# Substitutions in a minibinder against FMN-dependent NADH:quinone oxidoreductase

The target was FMN-dependent NADH:quinone oxidoreductase from *Dechloromonas aromatica*.

Target sequence: MKILQINASARSAGANSTRLADTVTARLLARNPNAVVELRDLASHPHPVLDEPALGALFTPADQRTAEQSARVALDDALIAQVQSVDAIVLGVPMYNFGVPVQLKTWIDAIARAGVTFHYTEKGPEGLLKGKKVYVALARGGLYRDTPADSQVPYLKSVLGFLGMTDVEFIYAEGLAMGAESASKAFAEAEAQIEELIA

Starting binder sequence: QEPPWSSPPSGRRIGRRYQRHKRRFRRLLRRSQRKLARGESATDGNLDDVLARMAERAAGWSDADADRYFDIYFALFLAP

Predicted complex (target, then binder):
């Protein structure tokens, strides 16, 4: 079993979403002792944004690219290859301004490649990243689960599903900014969620 | 909890748009390729027709590269 953990927090240390993702990965390792984990911390190793030069590189035929364009596409290709190679993905995702962190969005943009990780047919889009289990570890200061204010879960379901990743589990640690008792209870409940999902 | 494009009516609508746009792009590409082969400019000055501009840009490329370019562009800008 090969596991990719993506830490989307802007903080390399002390992030609640990272702590929750670490707990998911630790449980996966306990239940799958031969598993190998790859870690990508987007705070210390961010991916470059999808901007106009990046689009130019993607649009340019490979044999016509400048060295800079080829290097940029190679960075995206490396992320795609990494995602293609794993059986499970653990995403540690804080809520920033009701959305996902920009560094996670940049990672998503890099792995979404027409003809490689999805394609269009006469029946619509078809995701090509199949046979992967995704665990999303959501950390939030307030309470958003199952309310219209949760813009993250519908977005992540849509974009992961678009890429073919339809086996997605969400783990919630909420109310983390509502006092120490609330935070302690939230992590205890999140650990119970993890144990149930990863039996 | 299916994404909108995974439902049969919504997915088929997007699929029909993809096929319609791709067929039009390929027609415009062949036209631009013929212009280029005659020593003419592939550019016809139609700034409002995005598929025409794409075909003009791709007129000197292989068909595989032109298709890849269209598929990337469609996913980013035309599918939504």
């Amino acid at each position: 079993m090969k596991i990719l953990q993506i830490n989307a927090s802007a903080r390399s240390a002390g992030a609640n979403s990272t702590r929750l993702a670490d707990t998911v990965t630790a449980r996966l390792l306990a239940r799958n002792p031969n598993a190998v984990v790859e870690l990508r911390d987007l705070a210390s190793h961010p991916h470059p944004v999808l901007d106009e030069p990046a689009l130019g590189a993607l649009f340019t035929p490979a044999d016509q690219r400048t060295a800079e364009q080829s290097a940029r596409v190679a960075l995206d290709d490396a992320l795609i290859a990494q995602v293609q190679s794993v059986d499970a993905i653990v995403l540690g995702v804080p809520m920033y301004n009701f959305g996902v962190p920009v560094q996670l969005k940049t990672w998503i943009d890099a792995i979404a490649r027409a003809g490689v990780t999805f394609h269009y047919t006469e029946k619509g889009p078809e995701g090509l990243l199949k046979g992967k289990k995704v665990y999303v570890a959501l950390a939030r200061g307030g309470l958003y689960r199952d309310t219209p204010a949760d813009s993250q879960v519908p977005y992540l379901k849509s974009v992961l599903g678009f890429l073919g990743m339809t086996d997605v589990e969400f783990i919630y640690a909420e109310g983390l900014a509502m006092g120490a008792e609330s935070a302690s209870k939230a992590f205890a409940e999140a650990e119970a969620q993890i144990e149930e999902l990863i039996a | 909890q299916e994404p909108p494009w995974s439902s049969p009516p919504s997915g088929r609508r997007i699929g029909r748009r993809y096929q319609r746009h791709k067929r039009r792009f390929r027609r415009l590409l062949r036209r631009s390729q013929r212009k280029l082969a005659r020593g003419e400019s592939a550019t016809d000055g139609n700034l409002d027709d995005v598929l025409a501009r794409m075909a003009e840009r791709a007129a000197g490329w292989s068909d595989a590269d032109a298709d890849r370019y269209f598929d990337i562009y469609f996913a980013l800008f035309l599918a939504p």

All structures and outcomes described here were computed from models of the binding interface, and none was measured.

## Helix 3 and the surface around target F59

The first candidate, E2→D/S32→R/R68→Q/I72→L, was predicted to be harmless but no improvement, so the starting design remained the parent. In binder helix 3, Q68 gave up arginine's hydrogen bond to the target T60 backbone but also removed a positive charge near target R65, changes that may have offset each other. L72 lay against target L58 and F59, as isoleucine had. Positions 2 and 32 made no lasting contact.

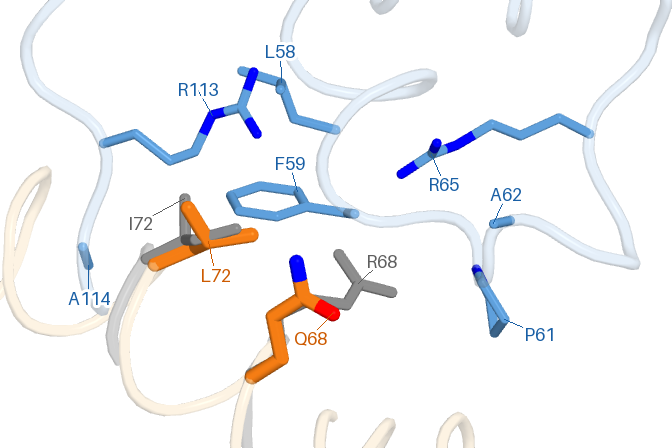
I72→L and R68→Q are shown with old side chains in gray, new ones in orange, and target residues, including L58, F59 and R65, in blue. Dashes in these pictures mark polar contacts in a single prediction; the description keeps to bonds found in a majority of the models.

G11→Q/Y18→V/W61→F/F77→M was predicted to be very harmful, and the binder could not be placed reliably. In the parent, Y18 rested on target Y120, while W61 covered target P61 and hydrogen-bonded to Q64. Valine lacks tyrosine's reach and phenylalanine lacks tryptophan's hydrogen-bond donor, so either change may have contributed.

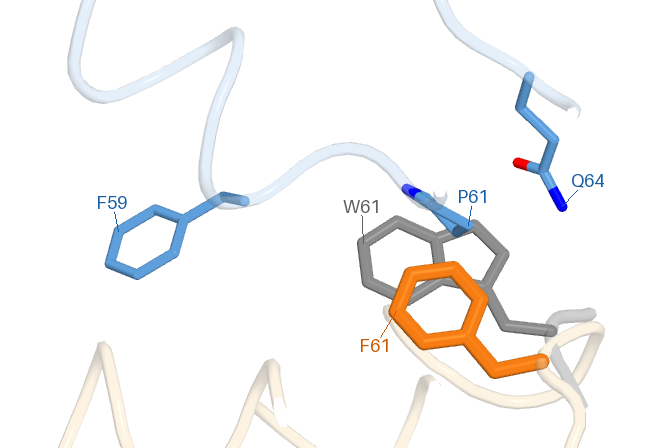
W61→F is shown beside target F59, P61 and Q64.

## Helix 1 and the N-terminal loop

The prediction for G11→E/G15→S/A79→L was also very harmful, with no dependable binding arrangement. Both parent glycines had bordered the target's T121–G124 loop, G11 through a backbone hydrogen bond to G124, and binder A79 had touched target Y120. Larger side chains may have crowded this close approach.

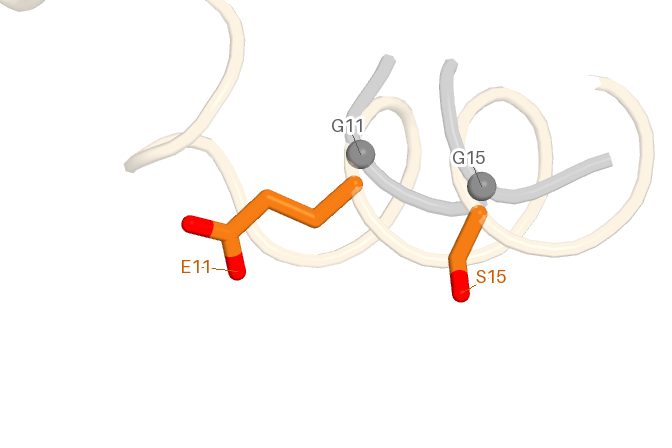
G15→S and G11→E are shown with the old binder laid onto the new pose.

E2→D/P8→A/H21→D was predicted to be helpful and became the parent. None of these positions held a steady target contact before or after, although binder R57 in helix 2 now leaned on target F59. The contacts at the substituted sites did not explain the gain.

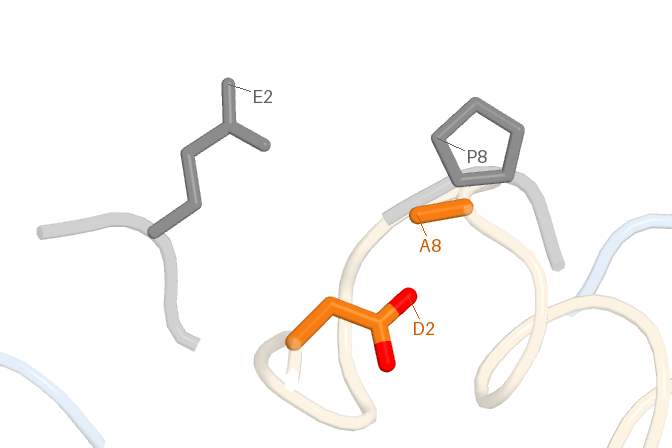
E2→D and P8→A are shown with the old binder overlaid on the new pose.

## Helices 2 and 3 near target L58 and F59

A52→V/S62→T/I72→L was predicted to be very harmful. L72 kept its packing against target L58 and F59, and positions 52 and 62 stayed off the interface. Elsewhere, binder R57 left target F59, and binder W61 lost its hydrogen bond to target Q64. Branched valine is less favorable in a helix than alanine, so it may have disturbed helix 2.

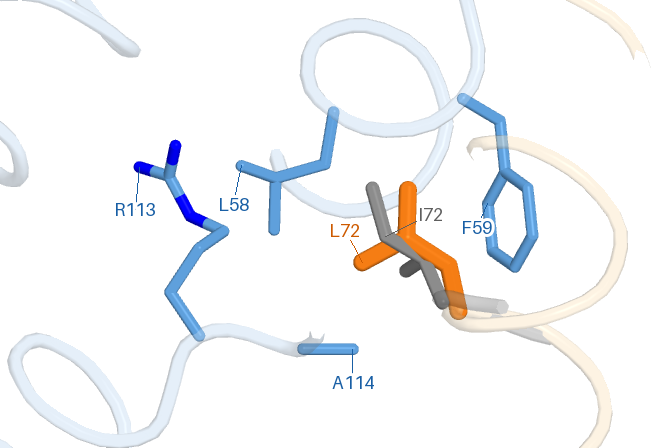
I72→L is shown among target L58, F59, R113 and A114.

A related candidate, G11→A/A52→V/I72→L, was predicted to be harmful. A11 only grazed target K123–P125, like the parent glycine, and L72 retained its partners. The same R57 and W61 interactions disappeared, along with the contact between binder W5 and target P125. The recurring losses pointed toward the shared substitutions without separating them.

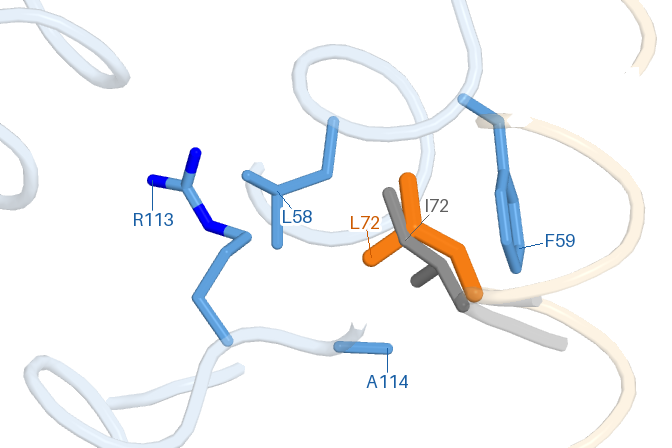
I72→L is shown facing target L58 and F59, with R113 and A114 nearby.

Modelling rated S6→A/Q19→F/R68→Q as very harmful. F19 spread from glutamine's partner, target E122, onto Y120 and T121, while A6 remained peripheral. Q68 kept a hydrogen bond to the target L58 backbone but lost the one to T60. Binder R57, W61 and A79 also lost interactions, which may have outweighed the broader aromatic packing.

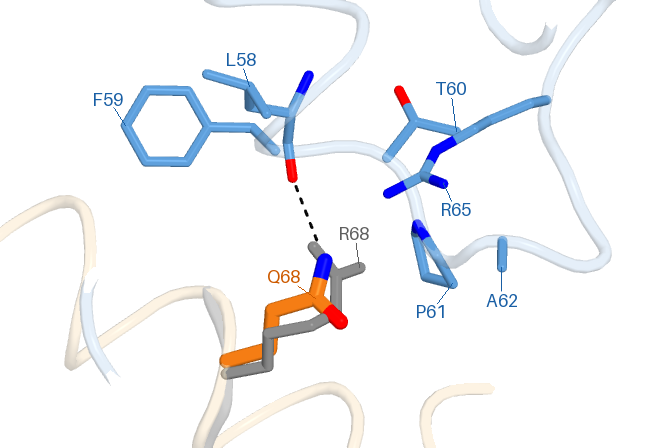
R68→Q is shown beside target L58, T60 and R65.

## Contacts with the target loops around Y120 and P61

G15→Q/R57→V/Y73→W was predicted to be very harmful and yielded no trustworthy complex. Glutamine added bulk where G15 had skimmed the target's T121–G124 loop. The other substitutions altered side chains that had both rested on target F59, so the fit could have suffered at either patch.

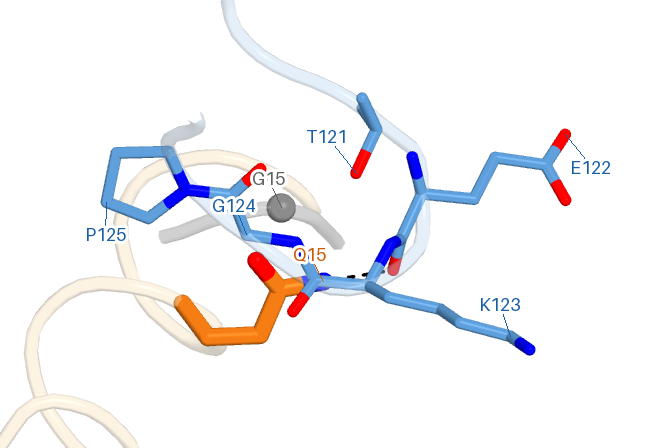
G15→Q is shown along the target loop from T121 to P125.

For S7→Q/G11→M/Y18→L/D65→W, the prediction was again very harmful, leaving the binder's placement uncertain. Y18→L removed an aromatic partner of target Y120. Replacing D65 eliminated a negative charge near target D63, but put a large ring system where a small residue had fitted against target P61. Their separate effects could not be resolved.

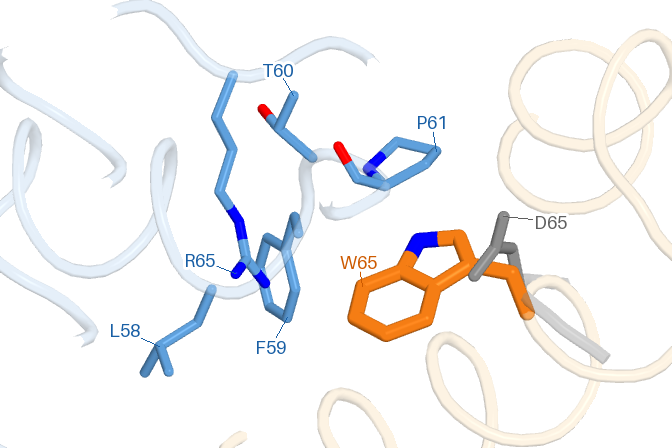
D65→W is shown near target F59, T60, P61 and R65.

Q19→F/V50→P/S62→T/I72→L was predicted to be slightly helpful and was carried forward. F19 again covered target Y120, T121 and E122, and L72 reached target R113 as well as L58 and F59. Binder L76 gained contact with target F59, although binder R57 and A79 lost their packing. Positions 50 and 62 remained outside the interface. Wider nonpolar contact may account for the small gain. Since S62→T and I72→L were tolerated here, A52→V became the likelier cause of the earlier setbacks that included it.

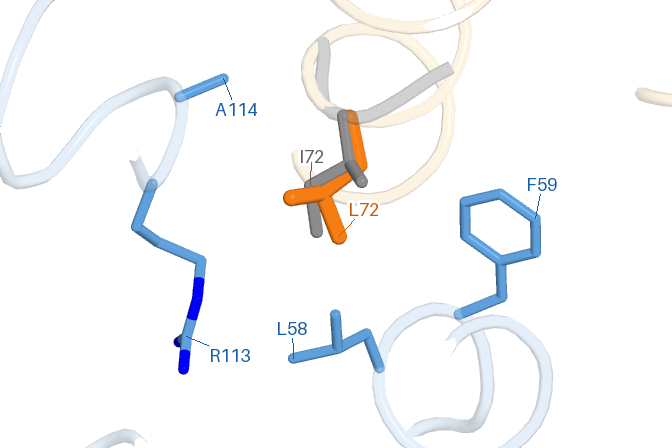
I72→L is shown with target L58, F59, R113 and A114.

## The N-terminal loop near target P154 and S158

P4→Y/G11→R/L47→G was predicted to be slightly helpful and became the next parent. Y4 settled on target P154, a typical pairing of an aromatic ring with proline, where P4 had made no steady contact. Binder W5 gained a backbone hydrogen bond to target S158, and binder R57 returned to target F59. R11 lost glycine's hydrogen bond to target G124 and merely brushed that loop, so glycine was evidently not essential there. Position 47 had no target partner.

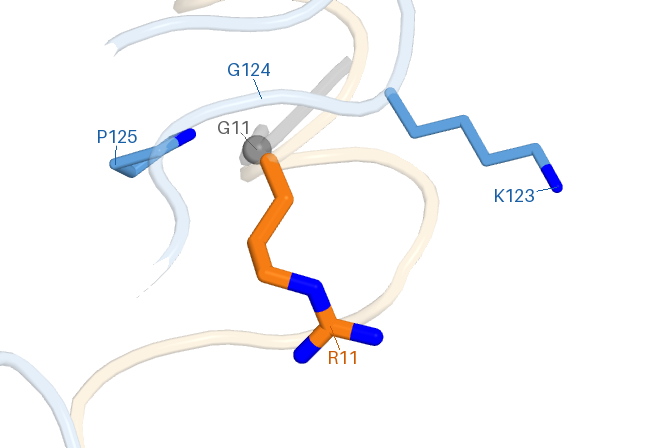
G11→R is shown beside target K123, G124 and P125.

W5→F/D21→H/F77→Y was predicted to be harmful. W5 had spanned target P125, S158 and F162, whereas the smaller F5 lay on P154, which binder Y4 vacated. Y77 packed against target F59, but binder Y73 lost that contact, and position 21 remained uninvolved. The rearrangement suggested that tryptophan's larger ring helped hold the N-terminal loop in place.

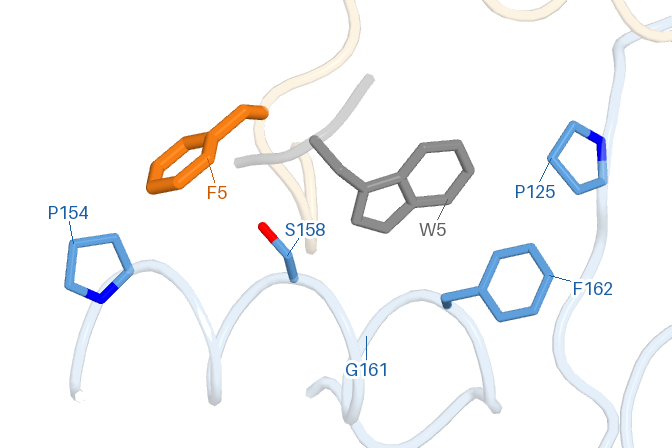
W5→F is shown among target P125, P154, S158 and F162.

## Helix 1 and its neighbors around target Y120–P125

The computed effect of I14→W/Y18→V/A75→W was very harmful, and no credible bound structure emerged. All three parent residues had touched target Y120, with I14 also meeting target P125 and A75 meeting target F118. Two tryptophans probably overfilled this cluster, while valine shortened another of its members.

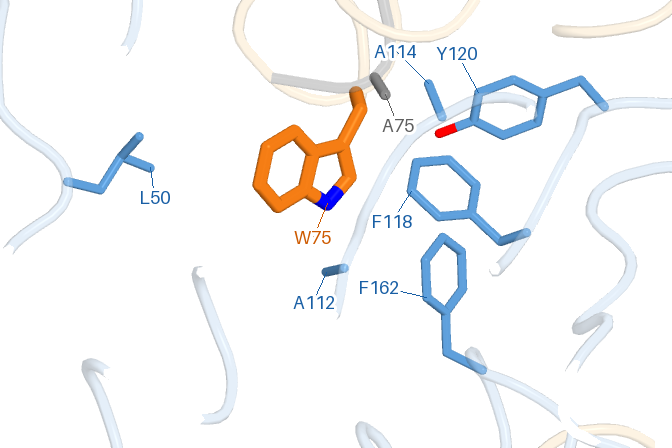
A75→W is shown near target L50, F118, Y120 and F162.

Y4→M/G15→K/Y18→S/W61→T was predicted to be very harmful and shifted the binder on the target. M4 lost target P154, while S18 and T61 still touched target Y120 and P61, respectively. K15 pressed on target K123 and G124, and binder I14 left target Y120, consistent with a side chain at position 15 displacing helix 1.

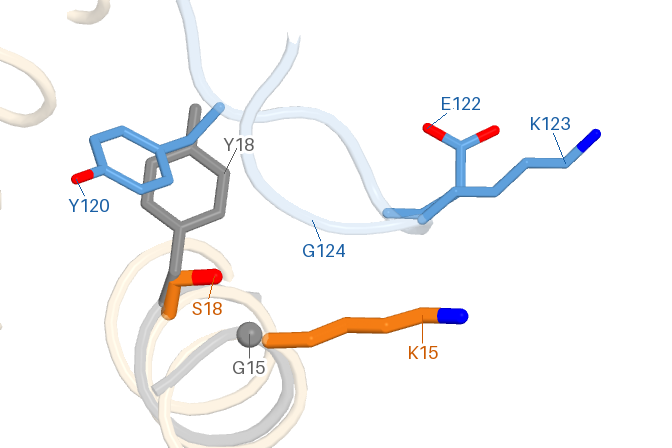
G15→K and Y18→S are shown near target Y120 and E122–G124, with the old binder laid onto the new pose.

Y4→P/P9→R/S10→A/R11→A was predicted to be harmless, and the parent was retained. P4 touched target K157 in place of P154, and binder W5 lost its hydrogen bond to target S158. A11 restored the backbone bond to target G124, possibly in compensation. Positions 9 and 10 did not engage the target.

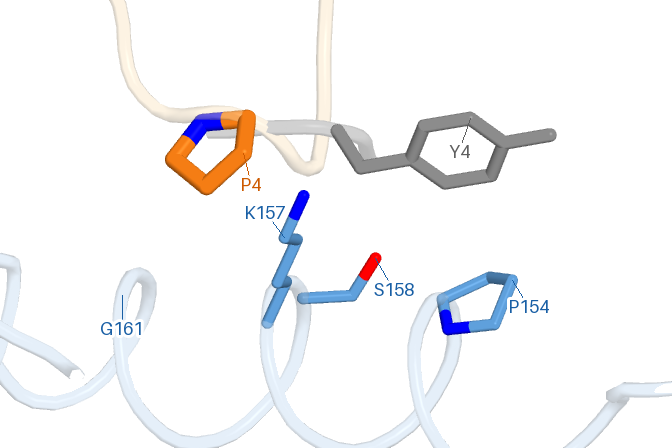
Y4→P is shown beside target P154, K157, S158 and G161.

## The F59 patch and the opposite edge of the interface

R68→E/Y69→D/F74→V/A75→S was predicted to be very harmful. E68 lost arginine's hydrogen bonds to the target L58–T60 backbone and scarcely reached target R65, despite their opposite charges. D69 gave up most of tyrosine's contact with target F59. V74 still met target Y120, but S75 kept only target F118. Small or acidic side chains appeared poorly suited to these aromatic rings and backbone carbonyls.

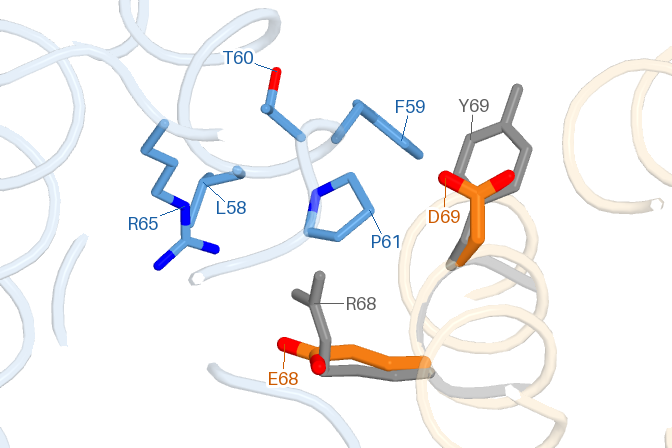
R68→E and Y69→D are shown near target L58, F59, T60 and R65.

P3→N/G15→N/W61→F was likewise predicted to be very harmful. N15 hydrogen-bonded to the backbone of target E122 and G124, position 3 moved from target G161 to K123, and F61 stayed on target P61. However, binder Y4, W5 and R12 lost interactions with target P154, S158 and K123, respectively. The new bonds seemed to come at the expense of the surrounding fit.

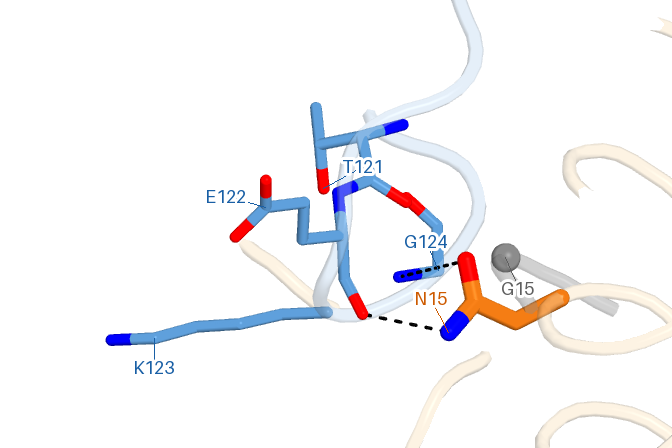
G15→N is shown against target T121, E122, K123 and G124.

The prediction for W5→S/R57→D/R68→H/F74→I was very harmful. S5 abandoned target P125, S158 and F162, D57 left target F59, and I74 left target Y120. H68 only grazed target L58 and made none of arginine's hydrogen bonds. The shorter side chains probably could not reach their former partners.

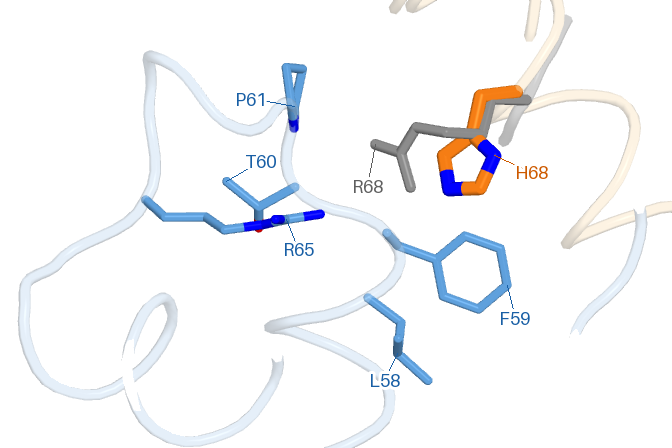
R68→H is shown beside target L58, F59, T60 and R65.

R11→A/R13→E/S32→R was predicted to be harmless, with no clear benefit, and was not adopted. A11 again bonded to the target G124 backbone, and binder F77 gained packing on target F59. This may have balanced the loss of binder Y4 and W5 contacts with target P154 and S158. Positions 13 and 32 had no steady partners.

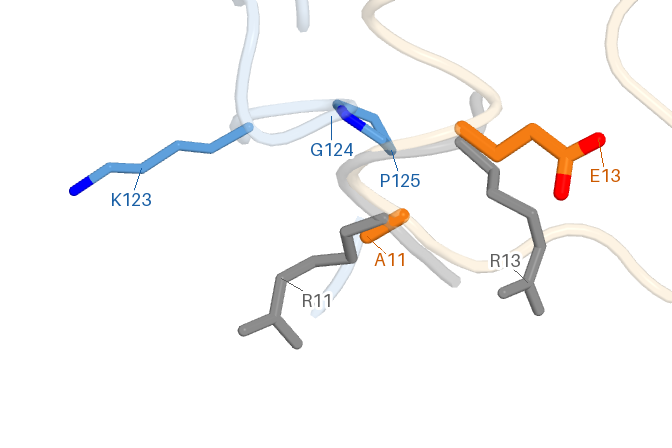
R11→A and R13→E are shown with target K123, G124 and P125.

## What the target favors in a binder

The best design carried E2→D/P4→Y/P8→A/G11→R/Q19→F/H21→D/L47→G/V50→P/S62→T/I72→L. Together, these substitutions were predicted to be very helpful relative to the start, and the interface was modelled with confidence.

Final binder sequence: QDPYWSSAPSRRRIGRRYFRDKRRFRRLLRRSQRKLARGESATDGNGDDPLARMAERAAGWTDADADRYFDLYFALFLAP

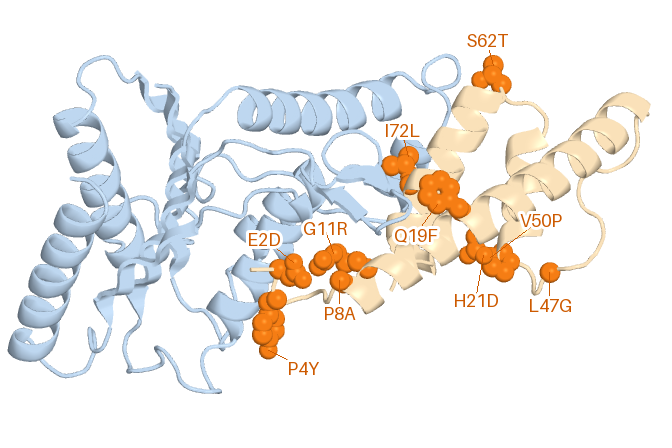
The whole final complex is shown with the target in pale blue, the binder in pale orange, and side chains that differ from the start as orange spheres.

Because substitutions always came in groups, the preferences of individual positions are inferences. Around target L58 and F59, the predictions favored an aromatic and aliphatic face made of binder Y69, L72, Y73 and L76, with binder W61 on target P61. Binder R68 supplied hydrogen bonds to the adjacent target backbone, although glutamine was tolerated in one candidate.

Around target F118 and Y120, they favored binder I14, aromatic Y18 and F74, and a small A75, with binder F19 along target T121 and E122 and glycine at binder position 15. In the N-terminal loop, they favored W5 against target P125, S158 and F162. Binder Y4 on target P154 was replaceable, and position 11 accommodated glycine, alanine or arginine.

The predictions argued against shrinking W5, adding acidic residues at binder positions 68 and 69, or placing valine at 52. Every candidate that replaced binder G15, Y18, W61 or A75 was predicted to be very harmful, even when new contacts formed, so the models favored leaving those residues intact.